Interviewer: The target is a winged helix-turn-helix transcriptional regulator from Demequina.

Target sequence: MADNGPDPTLVVSVFARECTSRALFEDVTGKWASLVLLALDEGPRRFGELRRRVEGVSEKMLSQALKTLEGGGMVARTAHPQSPPRVDYELTELGAQVAARLRGLALLLEDTAAARLSD

Starting minibinder: SDDSDEFYHRLMVLLYAEYLRSIWEYAERKGATDEQLDEIAERFRDYMIDKLIAAGVSEEILEWGLEVYNAALRALRRARRARKAASSSSS

Co-folded model of the target and the binder:
């Protein structure tokens, strides 16, 4: 059958393409990853500072979130030569753009909680 | 004082609404029909619901999340109708 109309496989192909971007979405927007992005939006921080800033995170979960964000290109790890050695985490350009979007949503939640949305 | 799980659960809802817009706009660029867009929105809604339930969100947040999702979907439909009307009047 000749078919110049809509692609009948479009829905399947949209979700197939979105599989990869969905995995990245879940990695960078997981609870600890998103909170780490928000904390680093305030400026570079050492691991211990992040652990204190991200309330409730365990060392294991923080380490995993930083690995995920580093692997996704959102966070850069910088070792500074000094005694003792200092390691800072900071947002990349892409990480800063994602963090800004998350901050906008977080501010909306603050306003929504105060005003309570109704429909 | 903040329940960090509640804050994150509400953030999840907003992130899924943003993601709906992204996949909707992509499908539009690929020539999706209204029926295909509605199917995409329905399947992604099911996906969001599954993820929210797995995250343990409260019934209140799940209900609010569906309201947010449906509002986002209504806005996407309005924007599509406006674009179609503008294209028709241009030609």
């Amino acid at each position: 059958m000749a078919d110049n109309g809509p692609d009948p496989t479009l829905v399947v192909s949209v979700f197939a393409r979105e599989c990869t971007s969905r995995a990245l979405f879940e990695d960078v927007t997981g609870k600890w990853a998103s909170l780490v992005l928000l904390a680093l939006d305030e400026g570079p921080r050492r691991f211990g500072e992040l652990r204190r800033r991200v309330e409730g995170v365990s060392e294991k979960m923080l380490s995993q979130a930083l690995k995920t964000l580093e692997g996704g290109g959102m966070v850069a790890r910088t070792a500074h030569p000094q005694s003792p050695p200092r390691v800072d985490y900071e947002l990349t350009e892409l990480g800063a753009q994602v963090a800004a979007r998350l901050r906008g949503l977080a501010l909306l939640l603050e306003d929504t909680a105060a005003a309570r949305l109704s429909d | 004082s903040d329940d960090s799980d509640e804050f994150y659960h509400r953030l999840m809802v907003l992130l899924y609404a943003e993601y709906l817009r992204s996949i909707w706009e992509y499908a539009e660029r690929k020539g999706a029909t209204d029926e295909q867009l509605d199917e995409i929105a329905e399947r992604f809604r099911d996906y969001m619901i599954d993820k929210l339930i797995a995250a343990g969100v409260s019934e209140e947040i799940l209900e609010w999340g569906l309201e947010v999702y449906n509002a986002a979907l209504r806005a996407l439909r309005r924007a599509r109708r406006a674009r179609k009307a503008a294209s028709s009047s241009s030609s």

Designer: Every structure and binding effect here is predicted by computation, not measured in a laboratory.

Interviewer: Could F7L/I23Y give the binder a tighter hold on the target?

Designer: The starting binder has no dependable pose, so neither old residue has known partners. The prediction is a looser hold. The variant can't be placed reliably either, leaving no contacts to explain why.

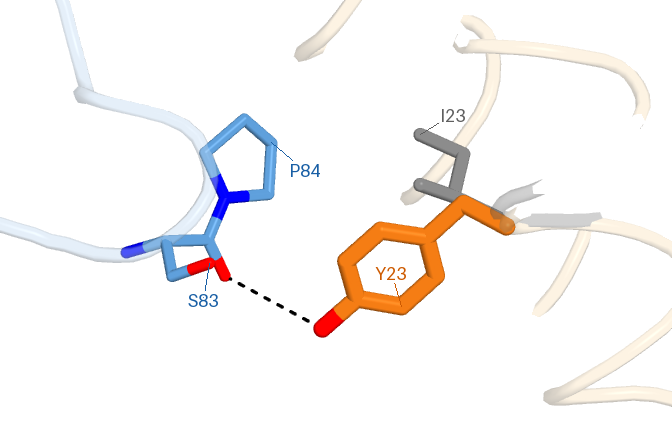
I23Y near target Ser83 and Pro84, with the old binder laid onto the new pose, the old side chain gray, the new orange and target residues blue. The close-ups each come from a single predicted structure, whose polar contacts are dashed; the text goes by what most predictions agree on, which may be fewer bonds.

Interviewer: Should M12L go into the affinity-maturation round? Met12 has no known partners either.

Designer: Yes, it seems to boost predicted binding, and it becomes the running best. The binder now takes a recognizable pose, though Leu12 makes no consistent target contact. Leucine is less flexible than methionine and might steady the first helix, but the contacts don't explain the gain.

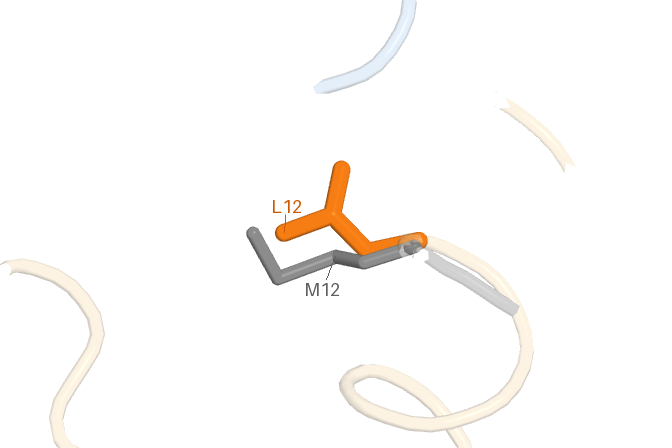
M12L, with no target residue close enough to draw.

Interviewer: Binder Leu11 and Glu18 both touch target Leu105. Glu18 also forms a salt bridge with target Arg101, and binder Lys51 forms one with target Glu26. Does L11I/E18D/K51N leave binding intact?

Designer: No, it impairs predicted binding, and the pose becomes uncertain. Isoleucine branches close to the backbone, aspartate shortens the acid's reach, and asparagine removes a charge. Their effects can't be separated here.

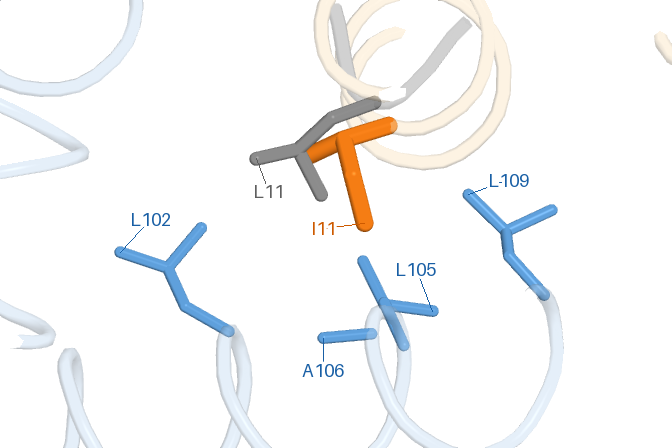
L11I with target Leu102, Leu105, Ala106 and Leu109.

Interviewer: Could Y16K/E39D tighten the hold? Binder Tyr16 lies against target Phe25, and binder Glu39 against target Val11.

Designer: No, the modelled hold is looser, with no reliable pose. Lysine puts a charge where two aromatic residues met, and aspartate offers less chain to rest against valine. Either might be responsible.

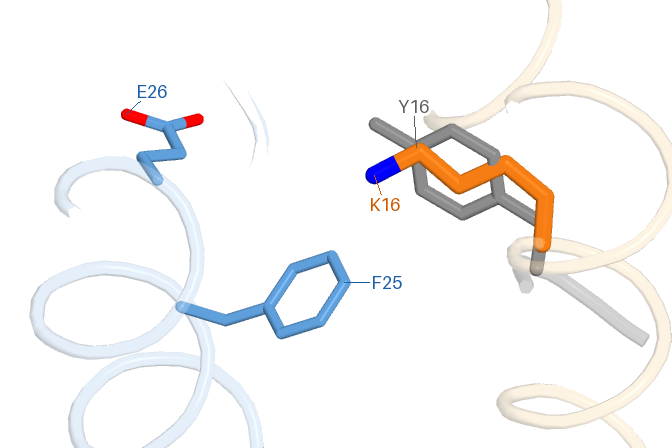
Y16K with target Phe25 and Glu26.

Interviewer: Binder Ser4 only grazes target Lys31, while binder Leu15 sits against target Phe25, Thr29, Leu102 and Leu105. Should S4I/L15M go into the maturation round?

Designer: Yes, predicted binding rises greatly, making this the running best. Ile4 reaches target Leu35, and Met15 keeps the old partners except Leu105. Binder Phe7 gains target Leu35 and Leu38, and binder Leu12 gains target Thr29, although binder Tyr19 loses its contacts with target Glu18, Ser21 and Arg22. A nonpolar Ile4 and a flexible Met15 may seat the helix better on this greasy surface, but neither can be credited alone.

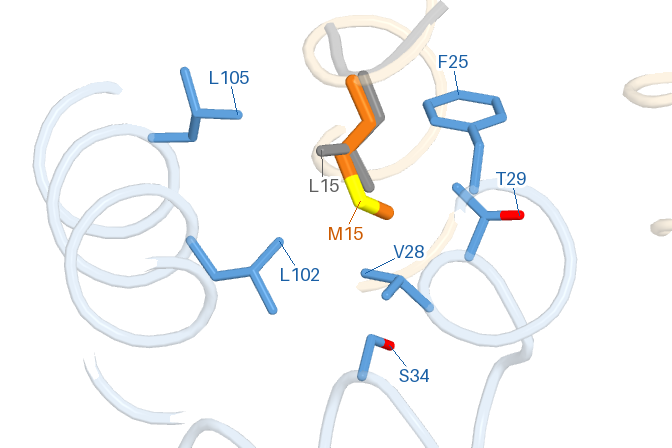
L15M with target Phe25, Val28, Thr29, Ser34, Leu102 and Leu105.

Interviewer: Ala79, in the binder's third helix, has no regular target partner. Does A79G leave binding intact?

Designer: Yes, it's essentially untouched in the prediction, and the running best stays. Gly79 makes no steady contact either, so the missing methyl group probably matters little to the interface.

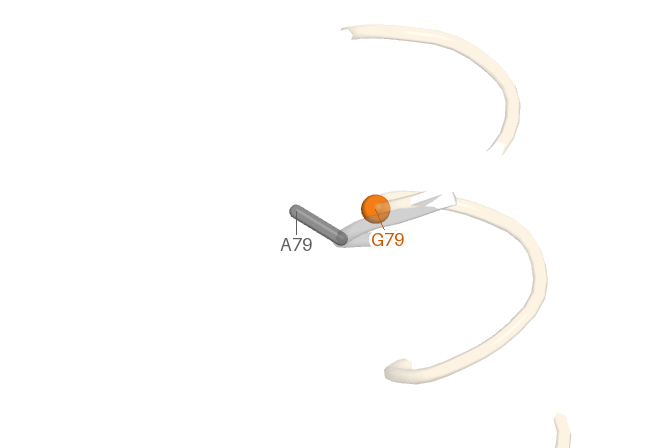
A79G, with no target residue near enough to show.

Interviewer: Could E25R give a tighter hold? Binder Glu25 is in the first helix but has no lasting target contact.

Designer: No, the computed hold stays similar, so the swap isn't kept. Arg25 finds no partner, which probably explains why reversing the charge does so little.

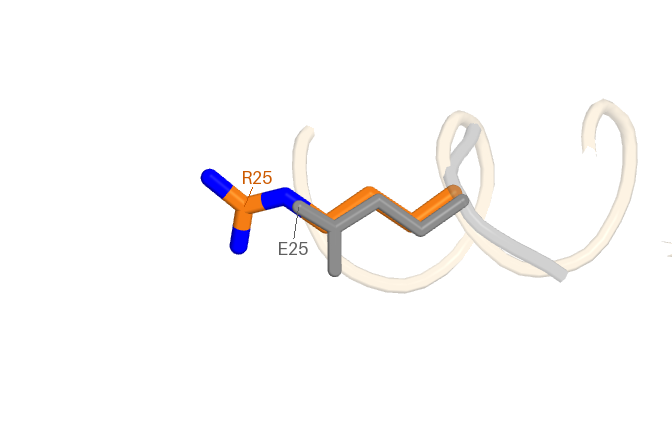
E25R, with no target residue within drawing range.

Interviewer: Binder Phe7 nestles against target Leu35, Leu38, Ala106 and Leu109. Should F7Y go into the maturation round?

Designer: No, it seems to undermine predicted binding. Tyr7 keeps Leu35 and Leu109 but loses Leu38 and Ala106. Farther away, binder Ala32 replaces Gln36 against target Leu10. Tyrosine adds only a hydroxyl, which suggests that this nonpolar pocket is closely matched to phenylalanine's size and chemistry.

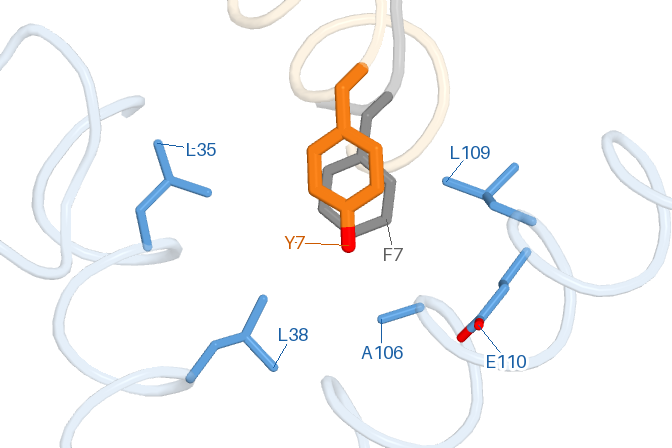
F7Y with target Leu35, Leu38, Ala106, Leu109 and Glu110.

Interviewer: Does K51G/A79G/S88A leave binding intact? Binder Lys51 has that salt bridge to target Glu26, while Ala79 and Ser88 have no steady partners.

Designer: Yes, and it improves predicted binding, so all three swaps enter the running best. None of the new residues holds a target contact. Binder Tyr47 gains target Phe25, while binder Tyr26 leaves target Arg17 and binder Gln36 leaves target Leu10. The salt bridge appears dispensable. A79G did little alone, so the other swaps or the combination may matter, perhaps by letting the second helix shift.

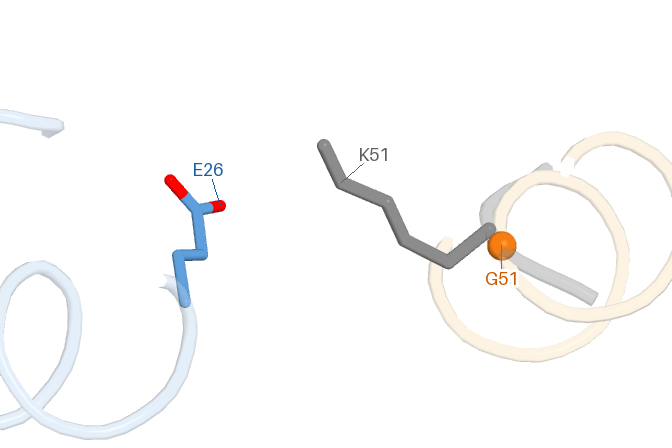
K51G with target Glu26.

Interviewer: In the running best, Tyr19 rests on target Ser21, Arg22 and Phe25. Could Y19R tighten the hold?

Designer: No, a far looser hold is predicted, and the binder has no convincing pose. This single swap removes a ring beside Phe25 and brings a positive charge near Arg22. Lost packing and repulsion are both plausible causes.

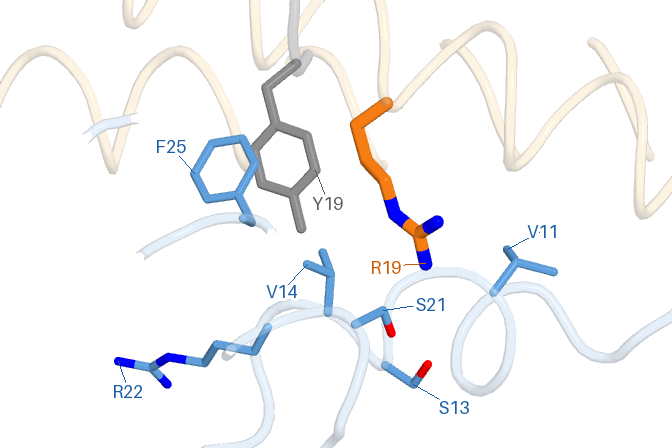
Y19R with target residues including Ser21, Arg22 and Phe25.

Interviewer: Should E6A/Y8L/I23V/E39L go into the maturation round?

Designer: Binder Glu6 has no steady partner. Tyr8 hydrogen-bonds to the backbone of target Thr29 and Lys31 and lies against Gly30 and Lys31. Binder Ile23 touches target Val14 and Phe15, and binder Glu39 touches target Val11. The answer is no: predicted binding falls sharply and the pose becomes unreliable. Leucine's side chain can't make tyrosine's hydrogen bonds, and valine has less reach than isoleucine, but four simultaneous swaps leave the cause open.

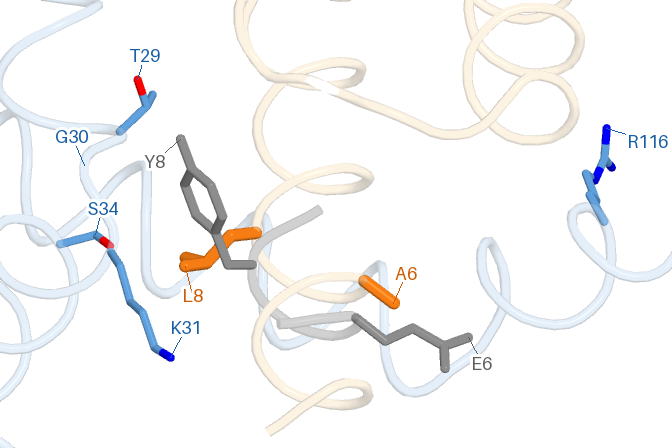
Y8L and E6A with target Thr29, Gly30, Lys31, Ser34 and Arg116.

Interviewer: Binder Asp3 touches target Arg116, and binder Tyr16 touches target Phe25. Binder Phe7 meets target Leu35, Leu38, Ala106, Leu109 and now Ala113. Does D3E/F7W/Y16M leave binding intact?

Designer: No, it severely impairs predicted binding. Glu3 has no stable contact, Met16 still meets Phe25, and Trp7 keeps only Leu35 and Leu109. Binder Ile4, Leu12 and Phe44 lose contacts, while Met15, Ile23 and Tyr26 gain some. The larger ring may dislodge the helix, which would fit the tyrosine result, though this variant doesn't isolate it.

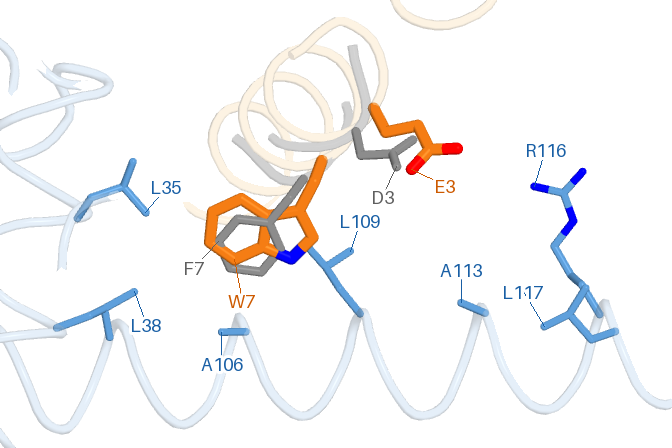
F7W and D3E with target residues including Leu35, Leu38, Ala106, Leu109 and Arg116.

Interviewer: Could F7N/R10L/L12I give a tighter hold? Binder Phe7 fills that same pocket, Arg10 leans on target Leu109 close to the like charge of target Arg116, and binder Leu12 touches target Thr29.

Designer: No, the expected hold is much looser, with no trustworthy pose. Any relief from removing the charge doesn't rescue this combination. Small, polar asparagine is a poor match for a leucine-lined pocket, and isoleucine favors helices less than leucine, but their shares are unknown.

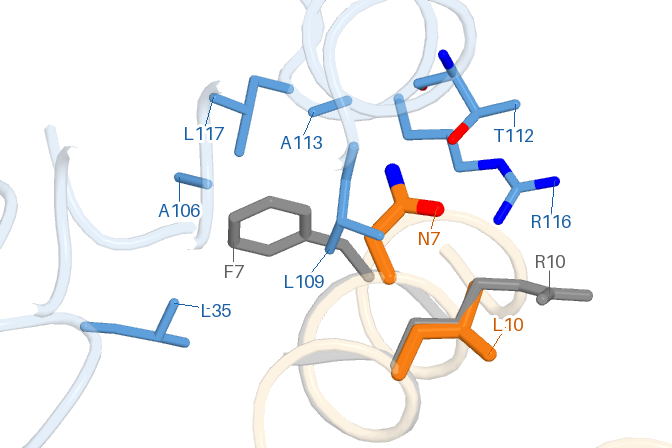
F7N and R10L, laid onto the earlier design's pose, with target residues including Leu35, Ala106, Leu109 and Arg116.

Interviewer: Should Y8K go into the maturation round? Binder Tyr8 lies along target Gly30 and Lys31, hydrogen-bonding to the backbone at Thr29 and Lys31.

Designer: No, it seems to undermine predicted binding badly, and no firm pose remains. Here the swap stands alone. Tyrosine's flat ring and hydrogen bonding probably suit this turn together, whereas lysine is floppy and brings a like charge toward Lys31.

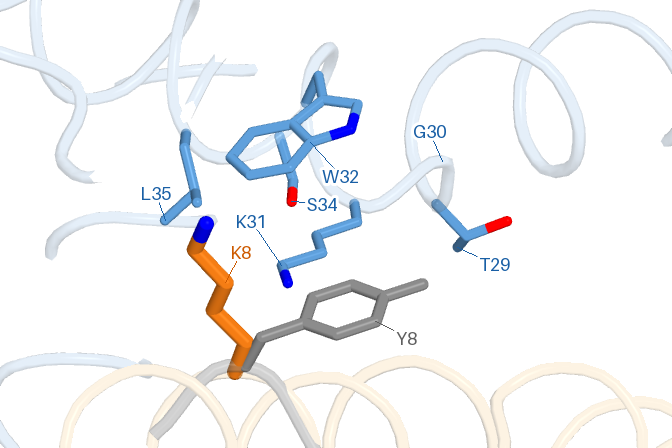
Y8K, laid onto the earlier design's pose, with target residues including Thr29, Gly30 and Lys31.

Interviewer: Binder Asp3 touches target Arg116 and binder Tyr26 touches target Val14, while Trp24 and Ser87 have no consistent partners. Does D3A/W24Y/Y26V/S87A leave binding intact?

Designer: Yes, and predicted binding improves, giving a new running best. None of the new residues keeps a steady target contact, though binder Ala32 gains target Leu10. The old contacts at positions 3 and 26 seem expendable. Smaller side chains may let the binder settle, but the contacts offer little explanation.

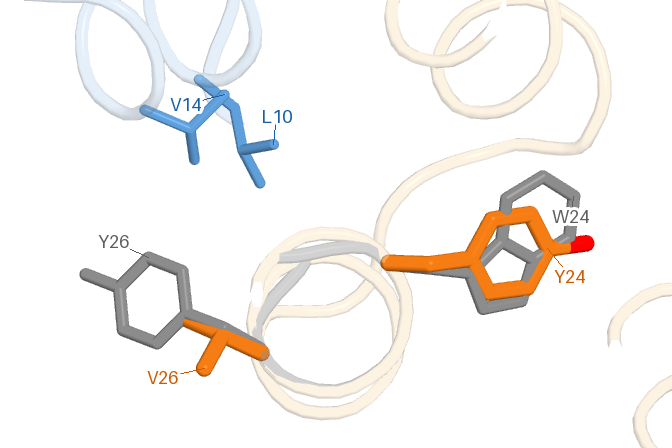
Y26V and W24Y with target Leu10 and Val14.

Interviewer: Could Y8W/L11V/I23V/A32P tighten the hold? Binder Tyr8 grips the target's Thr29 to Lys31 turn, while binder Leu11, Ile23 and Ala32 touch target Leu105, Phe15 and Leu10, respectively.

Designer: No, the modelled hold is far looser, and the pose is unresolved. Tryptophan lacks tyrosine's hydroxyl, the valines shorten nonpolar side chains, and proline constrains a loop. Each variant replacing Tyr8 fares much worse, but any of these swaps could contribute.

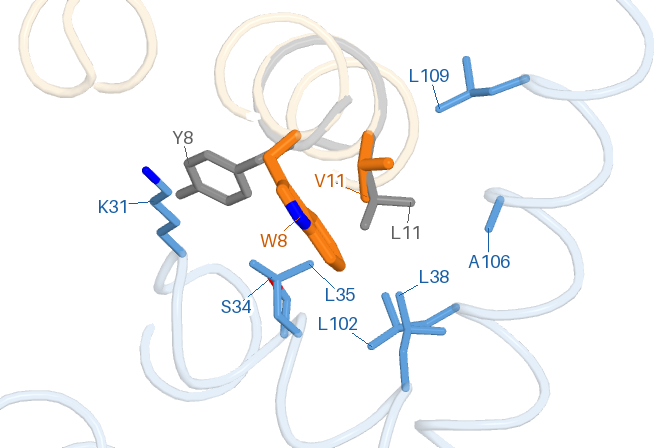
Y8W and L11V, laid onto the earlier design's pose, with target residues including Lys31, Leu35, Leu38 and Leu102.

Interviewer: Which design comes out best overall?

Designer: The one carrying D3A/S4I/M12L/L15M/W24Y/Y26V/K51G/A79G/S87A/S88A. Its predicted binding is far better than the starting binder's, and its interface is confidently modelled.

Final sequence: SDAIDEFYHRLLVLMYAEYLRSIYEVAERKGATDEQLDEIAERFRDYMIDGLIAAGVSEEILEWGLEVYNAALRALRRGRRARKAAAASSS

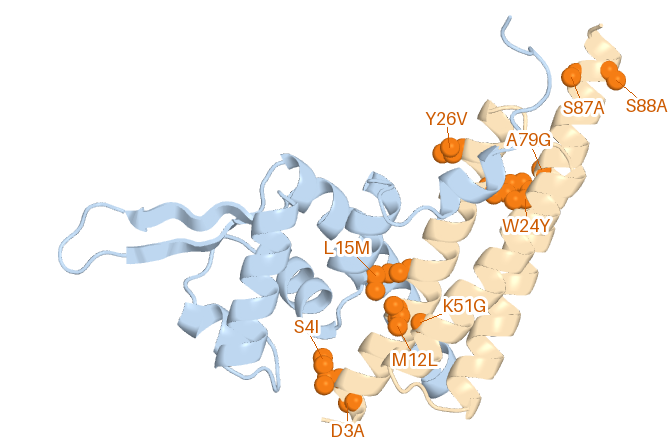
The final complex, with the target pale blue, the binder pale orange and side chains that differ from the start as orange spheres.

Interviewer: What does this target want from a binder?

Designer: The predictions favor a first helix with a largely nonpolar face. Binder Ile4 and Phe7 cover target Leu35, with Phe7 also reaching Leu38, Ala106 and Leu109. Binder Leu11 and Leu14 cover target Leu105, Leu12 and Met15 meet target Thr29, and Tyr16 and Tyr19 lie against target Phe25. Binder Tyr8 bonds to the target backbone at Thr29 and Lys31, beside a salt bridge from binder Asp5 to Lys31. From the second helix, Ile40 and Arg43 cover target Val11 and Phe15, and Tyr47 hydrogen-bonds to target Glu26.

Single swaps give the clearest guidance, favoring phenylalanine at binder position 7, tyrosine at 8 and 19, and leucine over methionine at 12. The predictions argue against a hydroxyl on Phe7 and positive charges at 8 or 19. Less certainly, since those swaps come in groups, they discourage resizing the ring at 7 or trimming Leu11 and Ile23. Positions 25 and 79 tolerate the changes tried, and the contacts at 3, 26 and 51 appear unnecessary.